# Side-chain replacements in a minibinder against RlmB

The target, 23S rRNA (guanosine(2251)-2'-O)-methyltransferase RlmB from Bacillota: MLVYGRNVAERIFKDEKLLKKVRKLKIEEKYYLKIQNLLGEFSKSKIKLARKSEIDNLTKDNHQGIIIDMEDYRYTPLNKILEKEYDKVLILDHILDPHNFGAIIRTAVAAGFNAIIIPNDRQVLVNSTVVKTSVGAVFDIDIVLVTNINNTIKTLKDNGFWIYGTVMNGKDYRDVNYDGKTCLVIGNEEKGMSKLVKESCDFLITIPISSKIDSLNASVAAGILIYEVVRSRK

The starting 83-residue minibinder: MEREEAREFNRRLLREFASRFASYYGFRSVDDLLSLLSSDELREFDKELERYANAPPDDRPNARKPLFRKFRELFKDPIERRR

Here is the predicted structure of the unmutated complex.
Amino acid sequence: MLVYGRNVAERIFKDEKLLKKVRKLKIEEKYYLKIQNLLGEFSKSKIKLARKSEIDNLTKDNHQGIIIDMEDYRYTPLNKILEKEYDKVLILDHILDPHNFGAIIRTAVAAGFNAIIIPNDRQVLVNSTVVKTSVGAVFDIDIVLVTNINNTIKTLKDNGFWIYGTVMNGKDYRDVNYDGKTCLVIGNEEKGMSKLVKESCDFLITIPISSKIDSLNASVAAGILIYEVVRSRK
Amino acid sequence: MEREEAREFNRRLLREFASRFASYYGFRSVDDLLSLLSSDELREFDKELERYANAPPDDRPNARKPLFRKFRELFKDPIERRR
Repeated sequence: MLVYGRNVAERIFKDEKLLKKVRKLKIEEKYYLKIQNLLGEFSKSKIKLARKSEIDNLTKDNHQGIIIDMEDYRYTPLNKILEKEYDKVLILDHILDPHNFGAIIRTAVAAGFNAIIIPNDRQVLVNSTVVKTSVGAVFDIDIVLVTNINNTIKTLKDNGFWIYGTVMNGKDYRDVNYDGKTCLVIGNEEKGMSKLVKESCDFLITIPISSKIDSLNASVAAGILIYEVVRSRK
Repeated sequence: MEREEAREFNRRLLREFASRFASYYGFRSVDDLLSLLSSDELREFDKELERYANAPPDDRPNARKPLFRKFRELFKDPIERRR
């Protein structure tokens, strides 16, 4: 996969395990001189110095003078997160916008959430835009790819997780207990949670909003709920 | 697991489960929620807890599945159980 941007690049270069996954990179000379110490023993044969205009021909994204070609993103199997002492997870019920997904990842990592679970269809997957919008935080969290959200909820419940779905007419999100193993479900940007996913939740919670607006942005709603879980435990 | 240790574990687990439903439905205390359960319901609950507490360590992950399902059945709509 291709990865762009200076902040993401420096996140990769500071992690020896991620740097080993880099196949090659193209970098503007001025920037290379600033960061070459981060590359350590990384093979110079994999580094191509390039002008900004040469990199502009490869992508329309804001590359900031660097493109990294690295191994494709690897998703974590569900059973691997169940073997861990994880207690704060998200389910994304068909998030379609890579900017929303990237922002949710960044916020979840910042708050100390352990994993994000996504469906394999009608959902944005980890791509170059998601890596960039998460500012590389995508590498700091387990992302689990599943075929069926309802079956996954069943498995989480059987493993002691409580499932909190986001709706417009539920319990005030501040008035519920988030102790123990907590799973938040964040719905689609347009439609919210699917009916079957909503019916599978243990508790239905709401961020109160004024009647002047119909809904919050999905990444904003996720951020509010994520940090309420963290606040309520401390 | 020793009998006294298992009883203490059972009481703690019951209250942890009940606390989430008490919070969600707006009860002032776990004890207020638990007062809605019949003696028969409490006995069924104790039987599931004993099965879990007595399960071999290697089988405890499987033994807890019926327990978690039973907890949800007992507390799913405690307001409608008020009388």

The site centred on the target's strand residues Trp162 and Phe203. Binder helix 1 covered this aromatic patch and reached the loop carrying target Asn177 and Asp179, while helix 4 lay beside target Lys157, Asp158 and Asp202. All structures were predicted, and every binding verdict was computed from them rather than measured. Each trial modified the baseline, the best design up to that point.

## The aromatic patch and its flanks

In trial 1, the predicted affinity conferred by p.Phe21Leu/p.Phe68Tyr about equalled that of the baseline. In helix 1, the smaller Leu21 kept target Phe203 but no longer reached Trp162. In helix 4, Tyr68 lay against target Asp158, Asn159 and Gly160, as phenylalanine had. Neither replacement was kept.

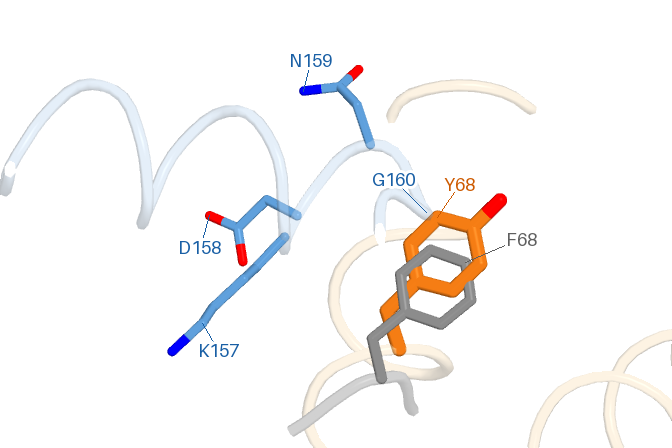
Binder p.Phe68Tyr beside target Asp158, Asn159 and Gly160, with the old side chain gray, the new one orange and target residues blue. Each close-up shows one of several predicted models, with close polar atoms joined by dashes; the text follows the consensus of the predictions, so the two can differ.

Relative to the baseline, p.Arg20Tyr/p.Arg72Tyr in trial 2 was predicted to bind far worse. The complex could not be modelled reliably. Binder Arg20 had rested on the aromatic patch and hydrogen-bonded to the target's Asp179 backbone. Arg72 had bonded to the target's Phe161 backbone and formed a salt bridge with Asp202, which neutral tyrosine cannot reproduce.

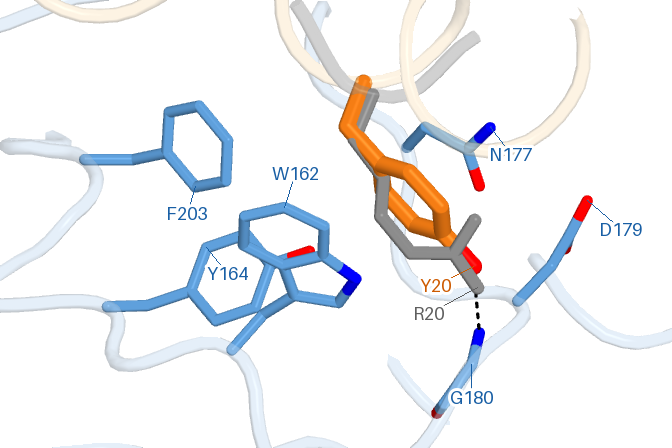
Binder p.Arg20Tyr near target Trp162, Asn177, Asp179 and Phe203.

In trial 3, the computed effect of p.Phe17Ile/p.Arg72His on affinity was strongly detrimental. Again the binder's position was uncertain. Its Phe17 had contacted target Trp162, and histidine, short and mostly uncharged, was probably a poor stand-in for Arg72 opposite target Asp202.

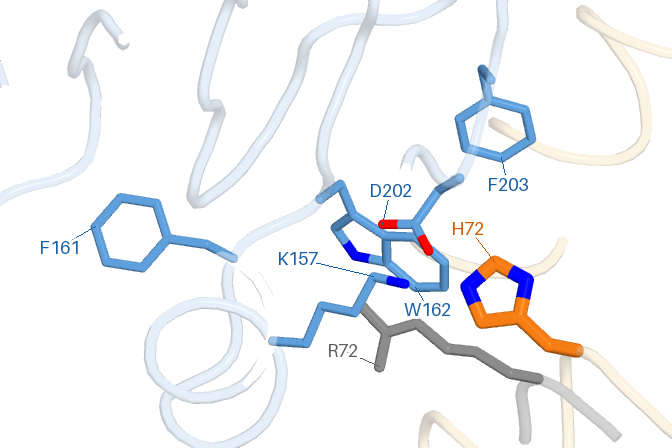
Binder p.Arg72His near target Lys157, Phe161 and Asp202.

The predicted affinity conferred by p.Arg20His/p.Pro61Lys in trial 4 exceeded that of the baseline. Binder His20 preserved arginine's contacts, nestled closer to target Asp179 and added a hydrogen bond to Trp162. A compact ring with polar nitrogens plausibly suited this meeting of aromatic and backbone groups. Lys61, in helix 4, only grazed target Glu83, although its contribution was not isolated. Both replacements entered the baseline.

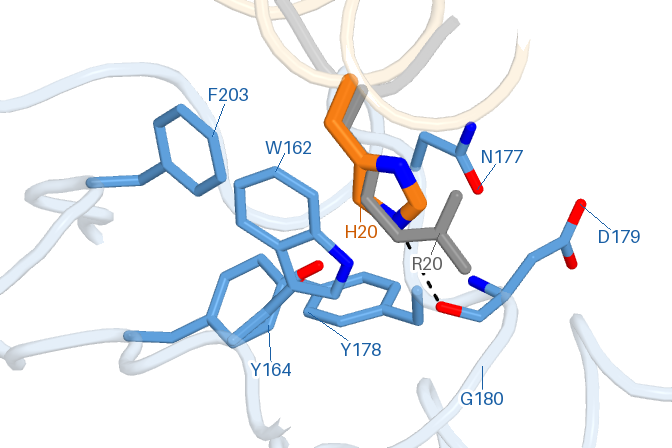
Binder p.Arg20His among target Trp162, Asn177, Asp179 and Phe203.

## The polar rim

Relative to this baseline, p.Phe17Glu/p.Ser19Ile/p.Ser23Ala/p.Arg64Gly in trial 5 was expected to bind far worse. No dependable arrangement emerged. Binder Ser19 had hydrogen-bonded to target Asn177, and Ser23 to the backbone of Asp175 and Asn177. The variant removed these hydroxyls and put a charge in place of the ring beside target Trp162, while Arg64 had no steady contact to lose. The cause could not be narrowed to one replacement.

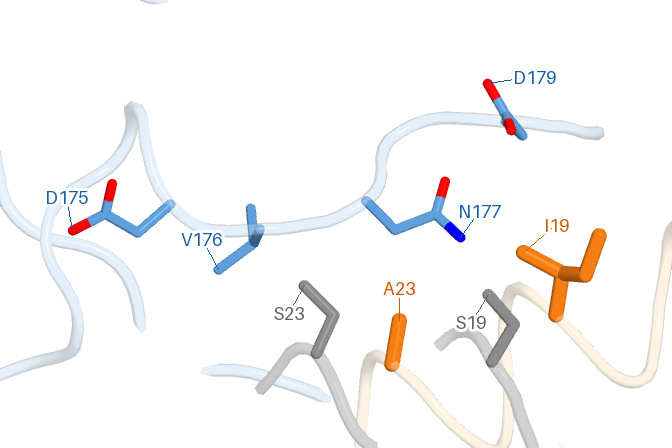
Binder p.Ser19Ile/p.Ser23Ala near target Asp175, Val176 and Asn177, with the variant laid onto the earlier design's pose.

In trial 6, the modelled effect of p.Arg69Tyr/p.Arg72Glu on affinity was severely detrimental. The binder's arginines had formed salt bridges with target Asp158 and Asp202, respectively, and neither successor held a steady contact. Binder Phe68 also shifted from target Asp158 and Gly160 toward Asp202. Losing positive charge opposite this acidic edge probably unseated helix 4.

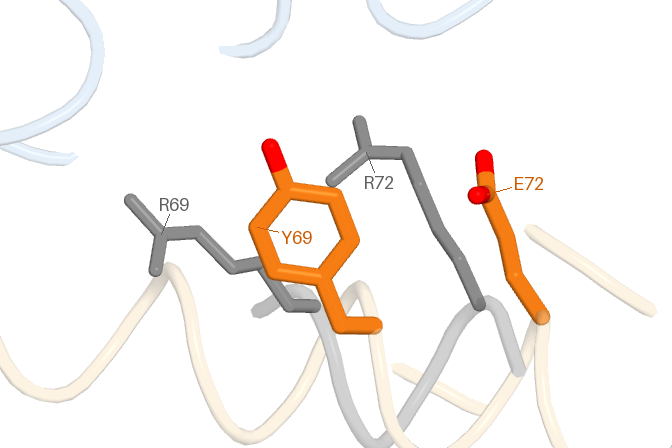
Binder p.Arg69Tyr/p.Arg72Glu, with the old binder laid onto the new pose and no target residue close enough to draw.

The predicted affinity conferred by p.Phe21Met/p.Phe68Ile in trial 7 trailed that of the baseline. Binder Met21 still covered target Trp162 and Phe203, but Ile68 only brushed the target from Lys157 to Gly160, perhaps because a short, branched side chain lacks a ring's reach. Binder Ser23 also lost its bonds to the target's Asp175 and Asn177 backbone, while the binder backbone at 23 and 24 gained bonds to target Lys171.

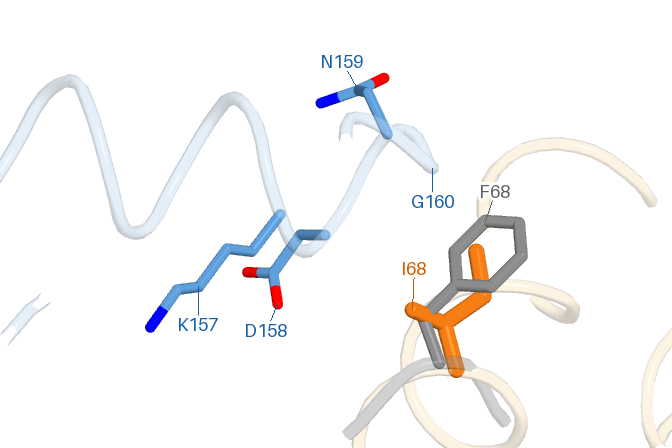
Binder p.Phe68Ile beside target Lys157, Asp158, Asn159 and Gly160.

Relative to the baseline, p.Ser19Asp/p.Tyr24Val in trial 8 was predicted to bind far worse. Its placement was unresolved. Binder Tyr24 had lain among target Lys171, Val176, Phe203 and Leu204, hydrogen-bonding to the Leu204 backbone. Valine offered neither the length nor the hydroxyl, and Asp19 may also have disturbed the bond to target Asn177.

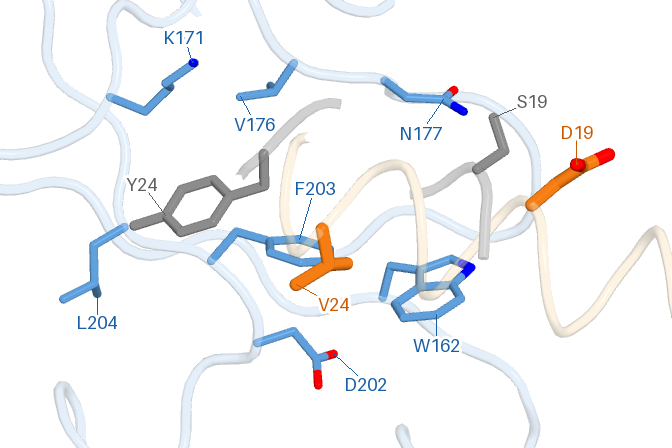
Binder p.Ser19Asp/p.Tyr24Val near target Lys171, Asn177, Phe203 and Leu204, with the variant laid onto the earlier design's pose.

## The surfaces around target Asp158 and Trp162

In trial 9, p.Phe17Thr/p.Lys65Gln/p.Phe68Arg/p.Arg69Lys had no appreciable predicted effect on affinity. Binder Thr17 still touched target Trp162. Gln65 hydrogen-bonded to target Asp158 and the Lys154 backbone, while Arg68 reached the target's Phe161 backbone and paired with Asp202. However, Lys69 lost the salt bridge to target Asp158, and the hydrogen bond to target Trp162 passed from binder His20 to Glu16. Gains and losses apparently cancelled, and the baseline stood.

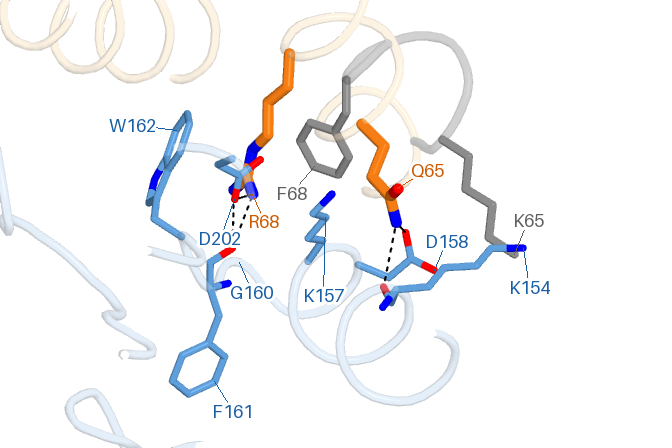
Binder p.Lys65Gln/p.Phe68Arg near target Lys154, Asp158, Phe161 and Asp202, with the old binder laid onto the new pose.

The computed affinity conferred by p.His20Leu/p.Lys65Tyr in trial 10 fell far below that of the baseline. Binder Tyr65 touched target Asp158, as lysine had. Leu20 still met target Trp162, Asn177 and Phe203, but could not hydrogen-bond to Trp162 or the Asp179 backbone. This suggested that nonpolar contact alone was insufficient at position 20, though the bulk of Tyr65 may have contributed.

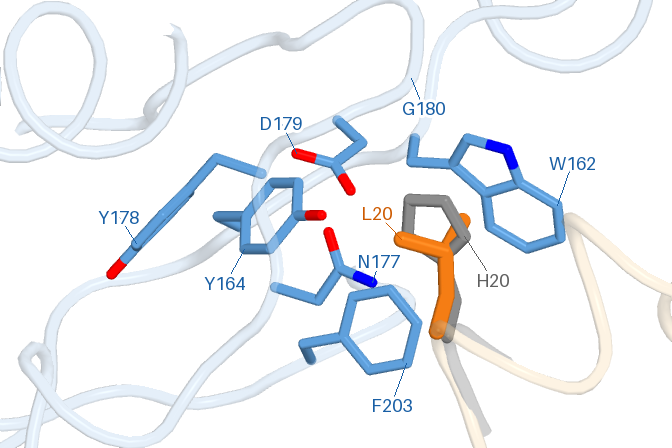
Binder p.His20Leu among target Trp162, Asn177, Asp179 and Phe203.

Relative to the baseline, p.Lys65Gly/p.Phe68Tyr in trial 11 was predicted to bind better. Binder Gly65 kept only slight contact with target Asp158, and Tyr68 rested on Asp158 and Gly160. Hydrogen bonds appeared from binder Glu16 to target Trp162 and from the Tyr24 backbone to target Lys171, hinting that the binder had settled differently. Tyr68 had brought no net gain alongside Leu21 in trial 1, so any benefit may have depended on context. Both replacements were carried forward.

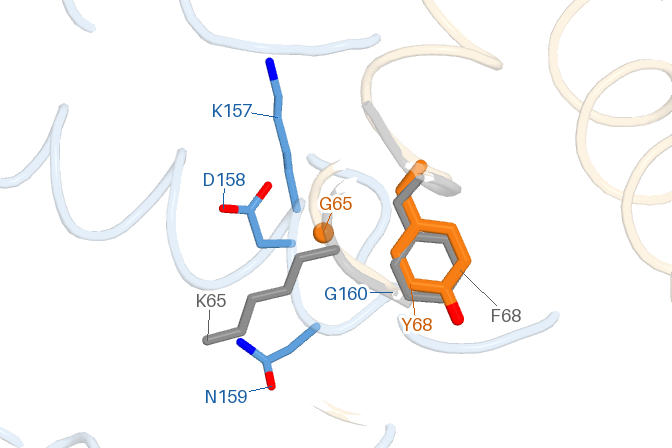
Binder p.Lys65Gly/p.Phe68Tyr beside target Asp158, Asn159 and Gly160.

In trial 12, the expected effect of p.Phe17Gln/p.His20Thr/p.Tyr24Phe/p.Arg69Gln on affinity was strongly detrimental. No trustworthy complex was obtained. The binder lost the ring that met target Trp162 from position 17, the histidine that bonded to the target's Asp179 backbone, the hydroxyl that presumably bonded to Leu204, and the charge opposite Asp158. Any of these losses could have mattered.

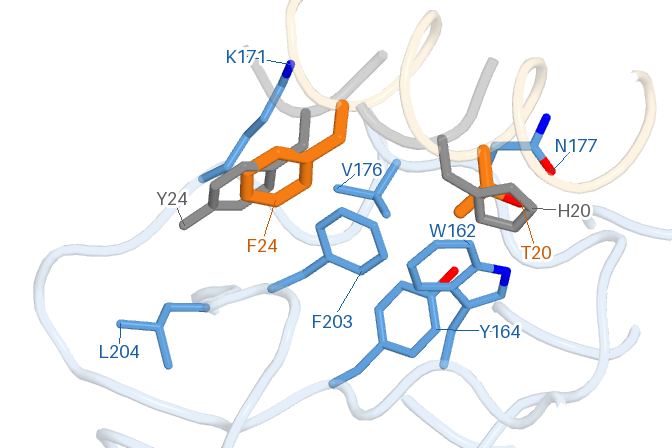
Binder p.His20Thr/p.Tyr24Phe near target Trp162, Lys171, Phe203 and Leu204.

## The contact helices and their periphery

The predicted affinity conferred by p.Phe9Leu/p.Phe21Tyr/p.Ser23Ala/p.Ser38Val in trial 13 surpassed that of the baseline. Binder Tyr21 kept a ring against target Trp162 and Phe203. Ala23 exchanged serine's hydrogen bonds for nonpolar contact with target Val176, showing that this hydroxyl was dispensable here. Leu9 in helix 1 and Val38 in a loop had no steady target contact. The contacts did not single out a cause, and all four replacements joined the baseline.

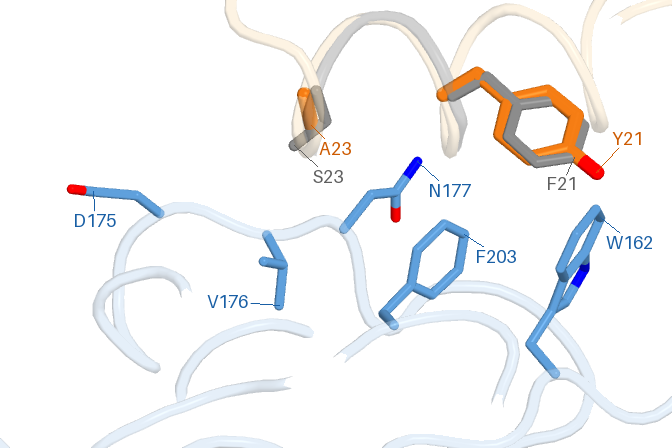
Binder p.Phe21Tyr/p.Ser23Ala near target Trp162, Val176, Asn177 and Phe203.

Relative to this baseline, p.Arg15Glu/p.Ser19Arg/p.Tyr68Phe/p.Ile79Val in trial 14 was modelled as binding worse. Binder Arg19 only skimmed target Asn177, losing serine's hydrogen bond. Phe68 kept tyrosine's contacts, and positions 15 and 79 had no steady ones before or after. Position 19 was thus the most visible explanation, though an unproven one.

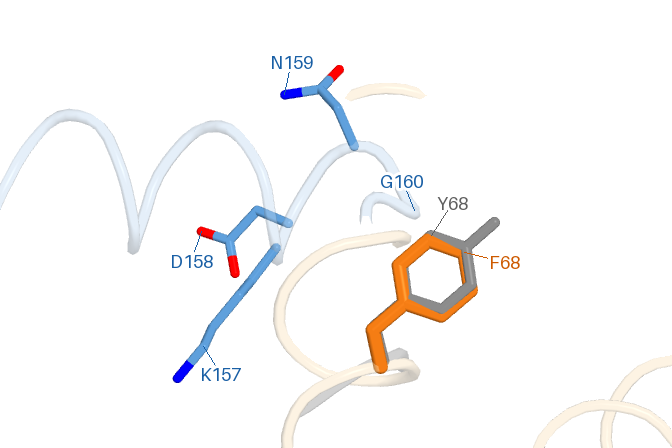
Binder p.Tyr68Phe beside target Asp158 and Gly160.

In trial 15, the predicted effect of p.Ser19Phe/p.Arg72Trp on affinity was severely detrimental. Binder Phe19 touched target Asn177 without hydrogen-bonding, and Trp72 kept none of arginine's contacts. Binder Glu16 lost its bond to target Trp162, Ala23 left target Val176, and Tyr68 moved from target Asp158 toward Trp162. Aromatic bulk apparently could not substitute for the polar links.

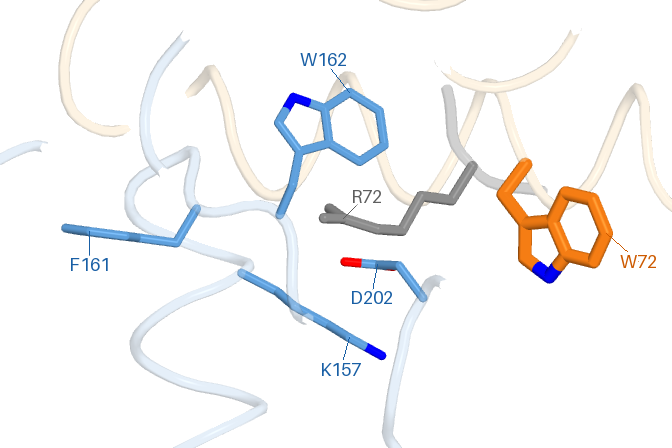
Binder p.Arg72Trp near target Lys157, Phe161, Trp162 and Asp202.

The computed affinity conferred by p.Glu16Arg/p.Arg64Gln in trial 16 trailed that of the baseline. Binder Arg16 lost glutamate's hydrogen bond to target Trp162, as expected when an acceptor facing an indole NH becomes a donor. Gln64 removed a like charge near target Lys181, but also the hydrogen bond that Arg64 by then made to target Asn159. The lost bonds probably outweighed any relief of repulsion.

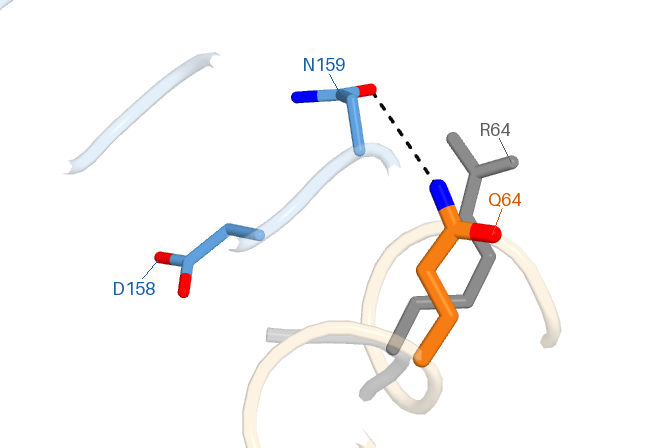
Binder p.Arg64Gln near target Asp158 and Asn159.

Relative to the baseline, p.Ser19Leu/p.Tyr21Trp/p.Tyr24Arg/p.Arg72Tyr in trial 17 was predicted to bind far worse. The binder could not be placed with confidence. It gave up the side chains bonded to target Asn177, Leu204 and Asp202, enlarged the ring over the aromatic patch, and may have set a positive charge beside target Lys171.

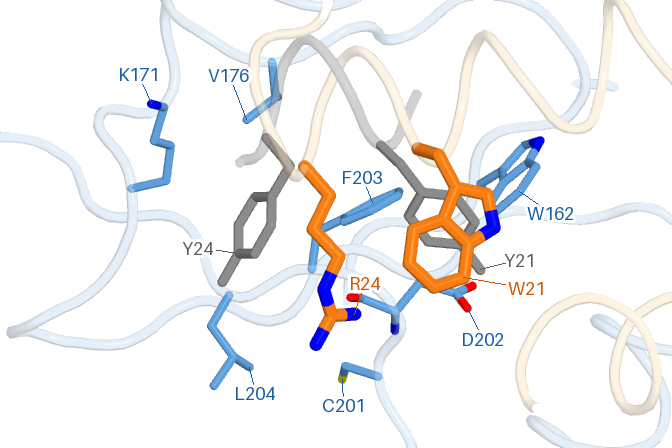
Binder p.Tyr21Trp/p.Tyr24Arg near target Trp162, Lys171, Phe203 and Leu204, with the variant laid onto the earlier design's pose.

## The interface as a whole

The best design came from trial 13 and carried p.Phe9Leu/p.Arg20His/p.Phe21Tyr/p.Ser23Ala/p.Ser38Val/p.Pro61Lys/p.Lys65Gly/p.Phe68Tyr. Its interface was modelled with confidence, and its predicted binding was far better than that of the starting design.

Its sequence: MEREEARELNRRLLREFASHYAAYYGFRSVDDLLSLLVSDELREFDKELERYANAPPDDRKNARGPLYRKFRELFKDPIERRR

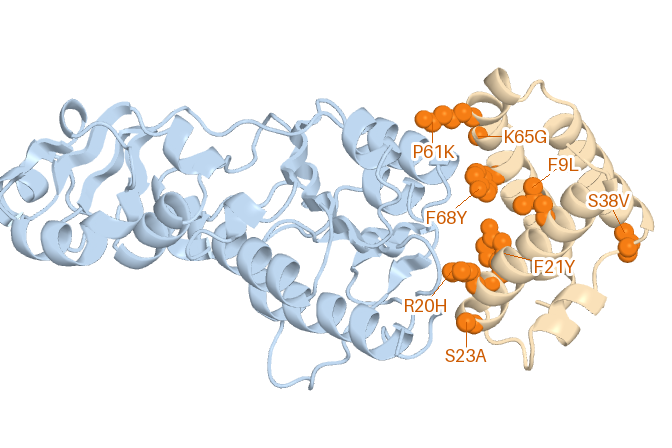
The whole final complex, with the target pale blue, the binder pale orange and side chains that differ from the start as orange spheres.

Because replacements always came in groups, preferences at single positions remained inferences. In binder helix 1, the predictions favored rings at 17 and 21 over the target's aromatic patch, although Thr17 and Leu21 were tolerated in combination. They favored histidine at 20, able both to cover that patch and to bond to the target's Asp179 backbone, and tyrosine at 24, reaching target Lys171 and Leu204. Around these, they favored an acceptor at 16 for target Trp162, serine at 19 for Asn177, and a small residue at 23 beside Val176.

In binder helix 4, the predictions favored arginines at 64, 69 and 72, facing target Asn159, Asp158 and Asp202, respectively, with glycine at 65 and tyrosine at 68. Every variant that replaced Ser19, His20, Tyr24 or Arg72 was predicted to bind worse. The changes to avoid were therefore chiefly those that gave up these polar links, especially by putting nonpolar bulk at 19 or 20 or removing the positive charge at 72.